# Reshaping a minibinder for a Zunongwangia lipocalin-like protein

The surface this binder covers is a stretch of beta strands, rich in aliphatic and aromatic side chains, with loops and a short helical segment at its margins. It belongs to a lipocalin-like domain-containing protein from Zunongwangia. All structures and effects on binding described here come from computer prediction, not from experiments.

Target sequence: MKKLFLMPMLLVCFLVSSCGSDDDNDPKVSNNLSGTWEVSDVYYEGDANIGEMNYQFIGQSVSFDDYIFVFNNDGTFTSSGAYTAELTMIMNGQEYTIEEAVPYSSVSGNYSIVEDILYFETASEEQEVEIIELSSNRMILNVSGSAALTGGLEGIANVDVMEITLQKQ

Starting binder, 76 residues: MRRRRRRRLMAEAGARLKRILAEFEKAGFPEEEMVELVMQYIAYAIPYRFLGADPSVEAIEEAFDRIEEKLRRLRR

In silico complex, binder last:
């Protein structure tokens, strides 16, 4: 039973949502972050080596199971939930596509913002993400840099871009 | 301490996947099946990149076991 189709519907729709959040400095000053935010999109892309071949891949969320972030006024946060991703791998015009439910996890810790950088500190990690857009009801986050995935994908895959879109409840 | 244990666990999972892919290659399994397995693994690994989401050791081992079970079925 072969996956018979290649769905390149989203050829390179990588940055349509990235415009404009920087231009209006005042909305970000309004302390819009506190509250409960639902994740409405997860997007990533990168490359993988399988044997001697290099594949480009795109991951795109297609459904969610209460994937949320709660940012509290005291500088703490929690996040929980899950999502299903559609992954597409491409090499020389040949495409492979699957859907995979991403295992649920939860995390808690502290956060802070300095300019356009959102800092997270949990028991296991410290991370900086770039705030691409932050308004009273929408936020787009990007993982800064081209850091390789931790541990499990070294020598297998490199994730170049990851964006998460959140909507305030 | 938790970060050190987590890094070791992730490195072991990656090494385990590489050995599985080498077995696929030796057995002459189709490229499609190797690609699908890698895609499934990438989907599981992404949460670790963002926020250091911390699935339990059991969840990581269960995810890896599902990948190996799929490999055993494909060998048939």
């Amino acid at each position: 039973m072969k996956k018979l189709f290649l769905m390149p519907m989203l050829l390179v729709c990588f940055l349509v949502s990235s415009c404009g959040s920087d231009d209006d400095n005042d909305p970000k000053v309004s302390n819009n972050l506190s509250g409960t935010w639902e994740v409405s999109d997860v997007y990533y892309e990168g490359d993988a080596n399988i044997g001697e071949m290099n594949y480009q891949f795109i991951g795109q969320s297609v459904s969610f199971d209460d994937y949320i972030f709660v940012f509290n006024n005291d500088g703490t946060f929690t996040s929980s939930g899950a999502y299903t991703a559609e992954l597409t791998m491409i090499m020389n015009g040949q495409e492979y596509t699957i859907e995979e439910a991403v295992p649920y996890s939860s995390v808690s810790g502290n956060y802070s913002i300095v300019e356009d950088i959102l800092y997270f500190e949990t028991a296991s990690e410290e991370q900086e993400v770039e705030i691409i857009e932050l308004s009273s009801n929408r936020m787009i986050l990007n993982v800064s840099g081209s850091a390789a995935l931790t541990g499990g994908l070294e020598g297998i895959a490199n994730v170049d871009v990851m964006e998460i879109t959140l909507q305030k409840q | 301490m938790r970060r050190r244990r987590r890094r070791r666990l992730m490195a072991e999972a990656g090494a385990r996947l590489k050995r599985i892919l080498a077995e696929f290659e030796k057995a002459g399994f189709p490229e499609e099946e190797m690609v699908e397995l890698v895609m499934q693994y990438i989907a599981y690994a992404i949460p670790y990149r963002f926020l250091g989401a911390d699935p339990s050791v059991e969840a990581i081992e269960e995810a890896f076991d599902r990948i190996e079970e799929k490999l055993r079925r494909l060998r048939r």

The binder's second helix lies along the strands, covering target residues such as I50, L87 and M89. The loop after it reaches the target's F69 and F120, while the first helix contacts the target's E125 and G152. Each variant makes its changes in the template, meaning the best binder so far, and is compared with it.

1. K18T changes a first-helix lysine that hydrogen bonds to the backbone of target E154 and rests against G155 and I156. The change is predicted to be neutral, so the template stays. Threonine only grazes target I156, which suggests that the lysine's hydrogen bond contributes little.

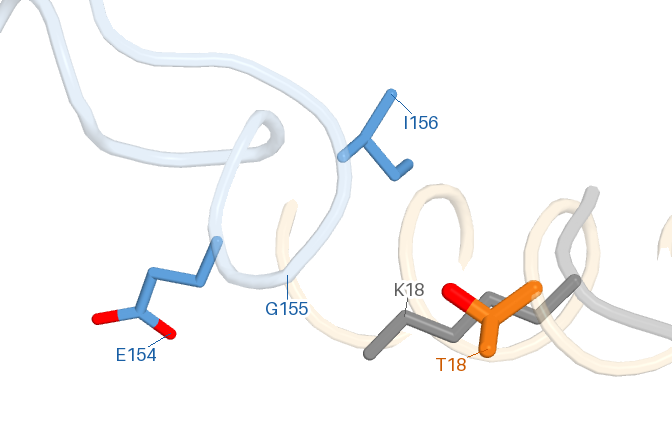
K18T near target E154, G155 and I156, with the old side chain in gray, the new one in orange and target residues in blue. Dashes in these pictures mark polar contacts in a single prediction; only those that persist from model to model count as bonds in the text.

2. E32Y+R49K alters both ends of the second helix. Binder E32 leans on target Y96, and binder R49 makes a backbone hydrogen bond to target Q127. Predicted affinity holds steady, and neither change is kept. Both contacts survive, and the lysine adds packing against target A148 and L149 and a salt bridge to E154. The cost of taking charged groups out of water may offset that gain.

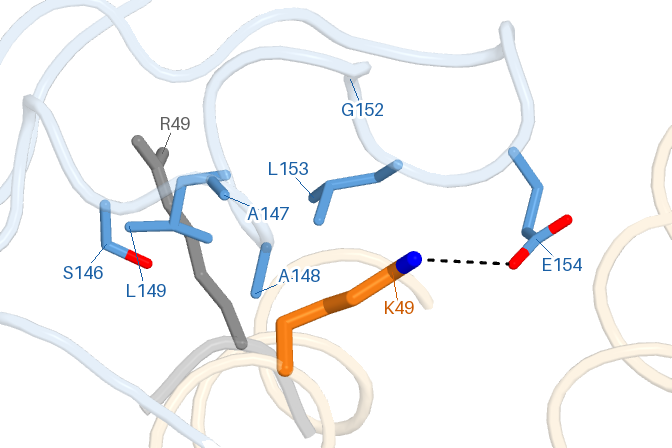
R49K beside target A148, L149 and E154.

3. E32W+A43I replaces the same glutamate next to target Y96, along with an alanine that sits against target L87 and E100. Together they are predicted to be neutral and are set aside. Tryptophan finds no stable partner, while isoleucine keeps the alanine's contacts and reaches target I98. There seems to be room for a larger side chain at binder position 43, with no evident reward for this pair.

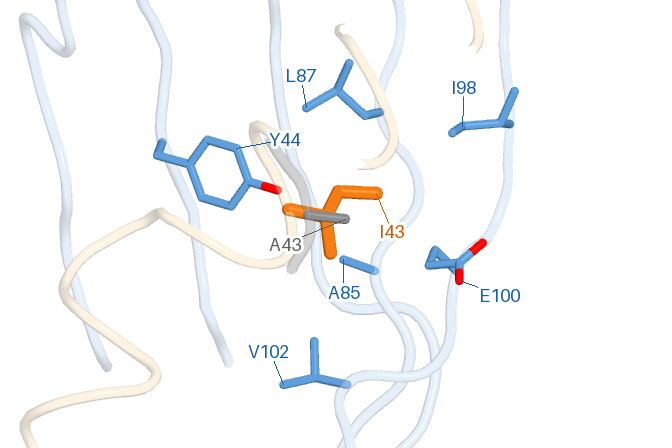
A43I among target L87, I98 and E100.

4. E32G+R49H removes the side chain touching target Y96 and swaps the arginine whose backbone bonds to target Q127. Again the template stands, with predicted affinity essentially unchanged. Glycine scarcely meets Y96, and histidine retains the backbone bond while touching target L149. Binder position 32 has now taken very different residues, though always alongside another change, so it probably matters little.

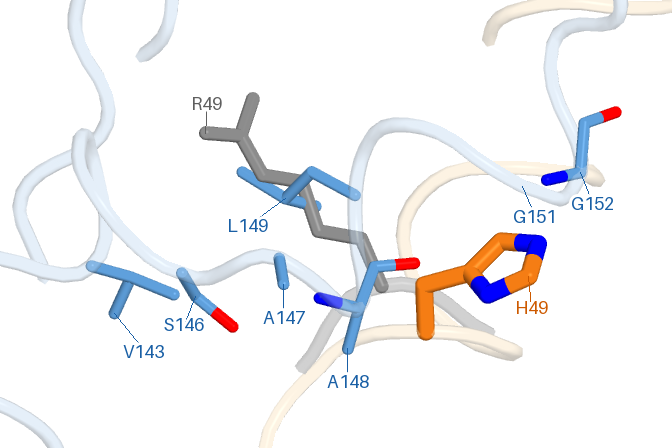
R49H near target A148 and L149.

5. R49M changes that arginine alone, at the end of the second helix where its backbone meets target Q127. Predicted affinity increases, and this variant becomes the template. Methionine settles against L149 and L153 in the target's helical segment. Lysine and histidine also reached L149, so proximity alone seems insufficient. The likelier explanation is that a flexible, nonpolar side chain can nestle between leucines without burying a charged or polar group.

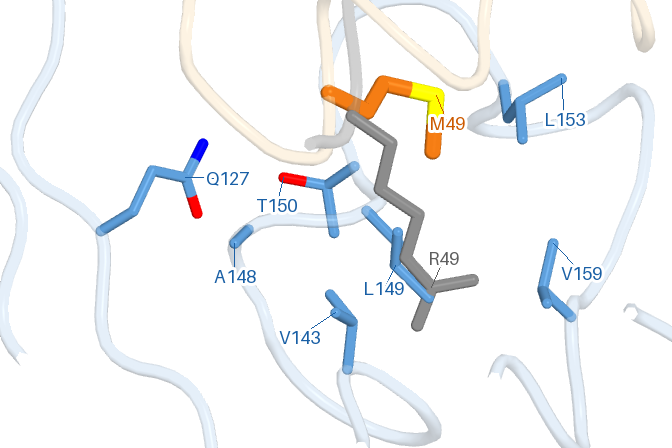
R49M with target Q127, L149 and L153.

6. P47A replaces a proline late in the second helix that packs against target V102. The prediction is neutral, and the change is not adopted here. Alanine holds on to V102 and also touches target Y83, while binder A59 loses a contact with target P103. The proline ring appears dispensable.

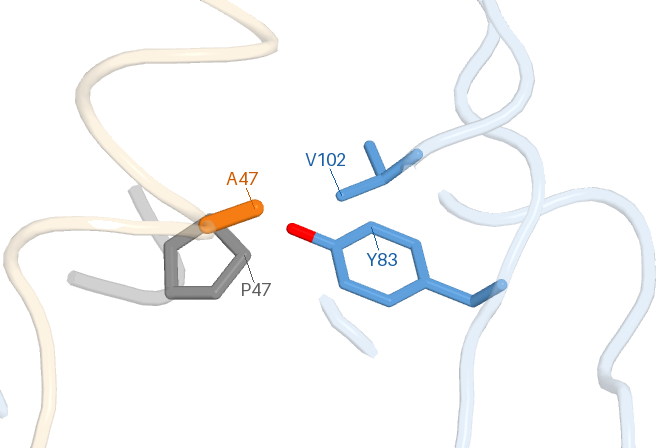
P47A next to target Y83 and V102.

7. P47A+A53D again replaces the proline on target V102, and also changes a binder loop alanine that touches target V107. The pair is predicted to be beneficial, and both changes enter the template. Binder A47 still meets V102, while the aspartate lies against target S105 and hydrogen bonds to the backbone of S106. Nearby, binder L51 gains a contact with target F77. Since P47A alone was neutral, the aspartate seems to make the difference, perhaps by seating the loop better, though it may need the alanine to do so.

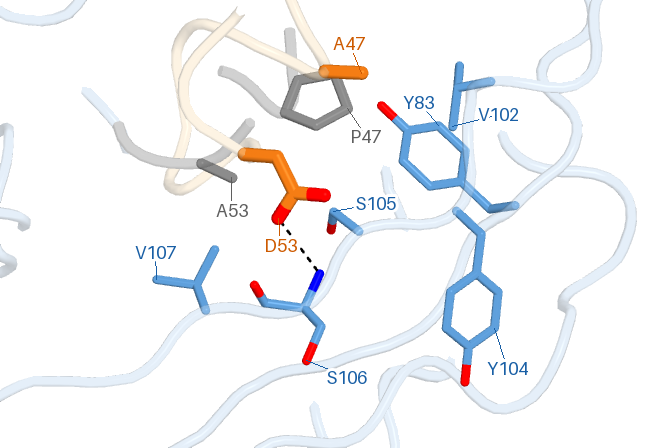
P47A+A53D with target V102, S105, S106 and V107.

8. R3P changes an arginine near the binder's N-terminus that lies against target S124 and E125 and forms a salt bridge with E126. No real shift in affinity is predicted, and the arginine stays. Proline touches only target S124. Salt bridges at the rim of an interface compete with water, which may explain why this one is so easily spared.

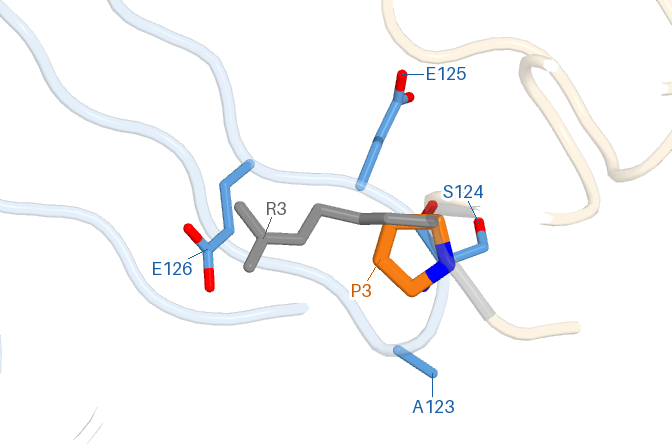
R3P beside target S124, E125 and E126.

9. S56H changes a third-helix serine that has no consistent contact with the target. With histidine there, predicted affinity increases, and the template takes up the change. The new residue packs against target P103 and hydrogen bonds to its backbone, plausibly because it spans a gap that serine cannot. Other contacts shift too. Binder M49 gains target T150, and binder D53 gives up its contacts with target S105 and S106, so that earlier hydrogen bond is apparently not essential.

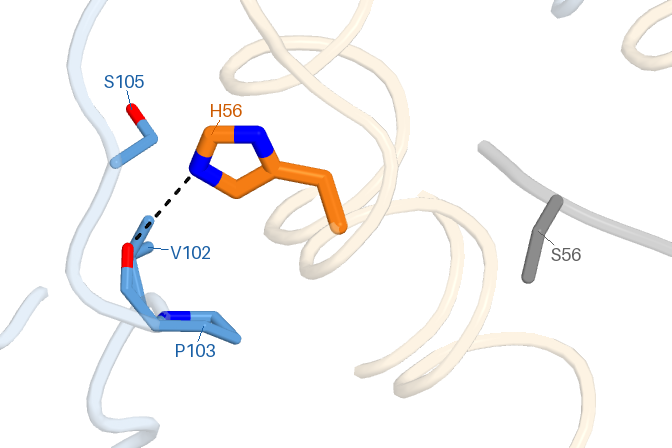
S56H near target V102, P103 and S105, with the old binder overlaid on the new pose.

10. V35A+F50L shrinks two nonpolar residues. Binder V35, in the second helix, touches target I50, Y55, M89 and Y96. Binder F50, in the loop, is surrounded by target F69, F120, Q127, V129, V143 and I164. The combination is predicted to be deleterious and is dropped. Alanine reaches only target M91, and leucine meets target Y83, M162 and I164. Both sites lose packing, so this variant alone cannot show which is responsible.

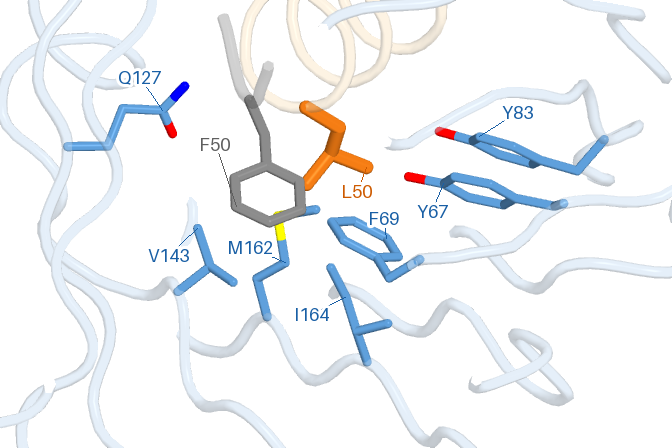
F50L in the double variant, with target F69, Y83, M162 and I164.

11. F50L by itself replaces the phenylalanine in that largely hydrophobic pocket, leaving binder V35 intact. Predicted affinity decreases, so the template keeps phenylalanine. Leucine contacts target V143, M162 and I164 but, as before, misses F69, F120, Q127 and V129. The pocket probably needs the breadth of an aromatic ring. This change is enough to cause a predicted loss, which leaves the effect of V35A unresolved.

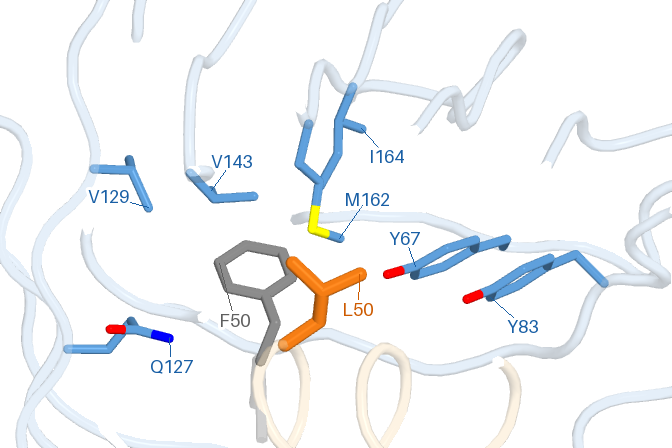
F50L alone, with target V129, V143, M162 and I164.

12. V38I adds one carbon to a second-helix valine resting on target I50 and M89. This is predicted to be neutral, and valine remains. Isoleucine has the same two partners. Binder L21 gains a contact with target I50 while binder V35 loses one, so the extra bulk may simply redistribute the packing.

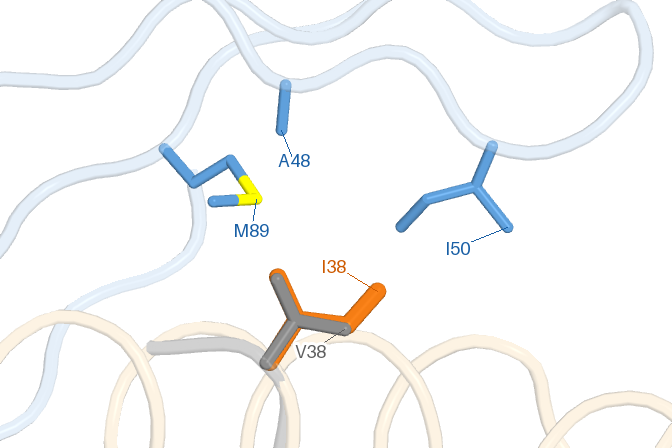
V38I against target A48, I50 and M89.

13. E31N shortens and neutralizes a second-helix glutamate that hydrogen bonds to target Y55 and Y96. Predicted affinity stays about level, and the template is unchanged. Asparagine only brushes the two tyrosines. Water may substitute readily for the lost hydrogen bonds.

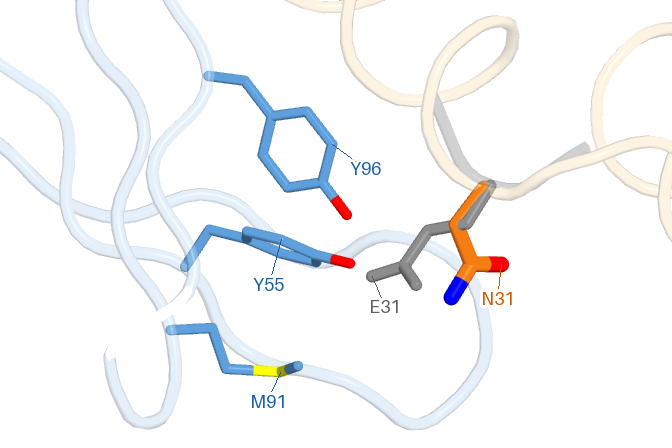
E31N near target Y55, M91 and Y96.

14. M34F puts a ring in place of a second-helix methionine that, in the template, hardly reaches target I50. The predicted effect is neutral, so it is not carried forward. Phenylalanine does pack against I50, but a few contacts fade elsewhere, including that of binder M49 with target T150. The gain and losses may cancel.

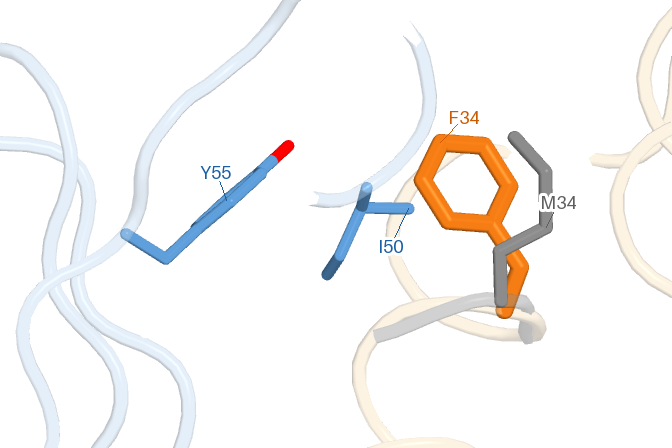
M34F beside target I50 and Y55.

15. G14A adds a methyl group in the first helix, where glycine just skims target G152 and I156. It makes no appreciable difference to predicted affinity, and glycine is retained. Alanine touches the same residues just as lightly, apparently adding little useful surface.

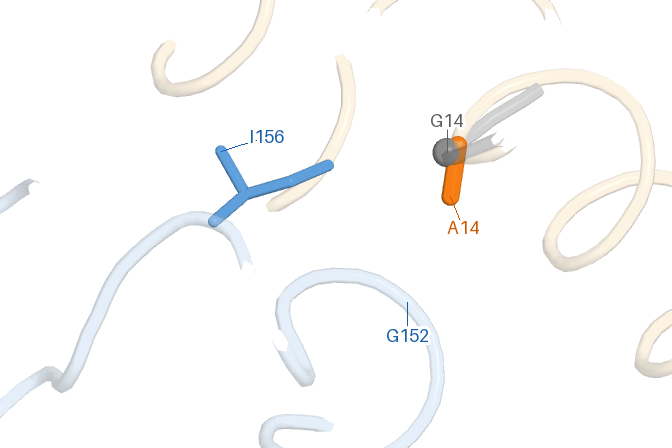
G14A near target G152 and I156.

The best design is the template established in variant 9, carrying P47A+R49M+A53D+S56H. Its predicted affinity is far higher than that of the starting binder, and its interface is modelled with confidence.

Final binder: MRRRRRRRLMAEAGARLKRILAEFEKAGFPEEEMVELVMQYIAYAIAYMFLGDDPHVEAIEEAFDRIEEKLRRLRR

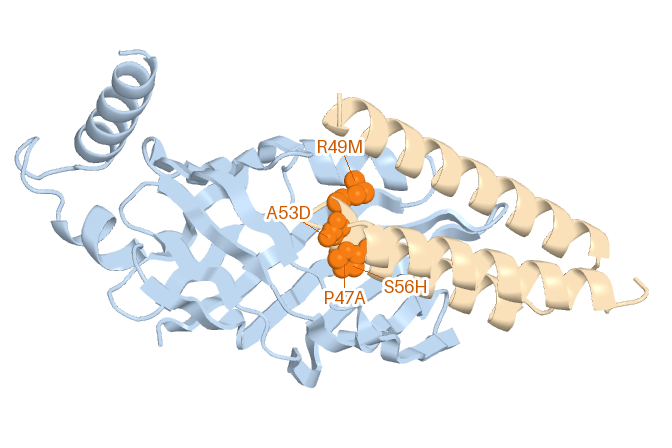
The final complex, with the target in pale blue, the binder in pale orange and side chains that differ from the start as orange spheres.

For this target, the predictions favor a nonpolar second-helix face, with binder V35, V38, M39 and I42 covering target F57, I50, L87 and M89, although most of that face has not been probed singly. The clearest preferences lie from the end of that helix onward. Binder position 49 favors a flexible hydrophobic side chain against the helical segment around target L149. Position 50 favors phenylalanine in the pocket lined by target F69, F120 and V129, and position 56 favors histidine, which reaches target P103. Aspartate at 53 is favored together with alanine at 47, though its lasting role is unclear.

The main thing to avoid is shrinking binder F50 to leucine, and the charged or polar residues tried at 49 look less suitable than methionine. The predictions offer little reward for extra bulk at binder positions 14, 34 and 38, and little penalty for giving up the polar contacts at 3, 18 or 31 one at a time.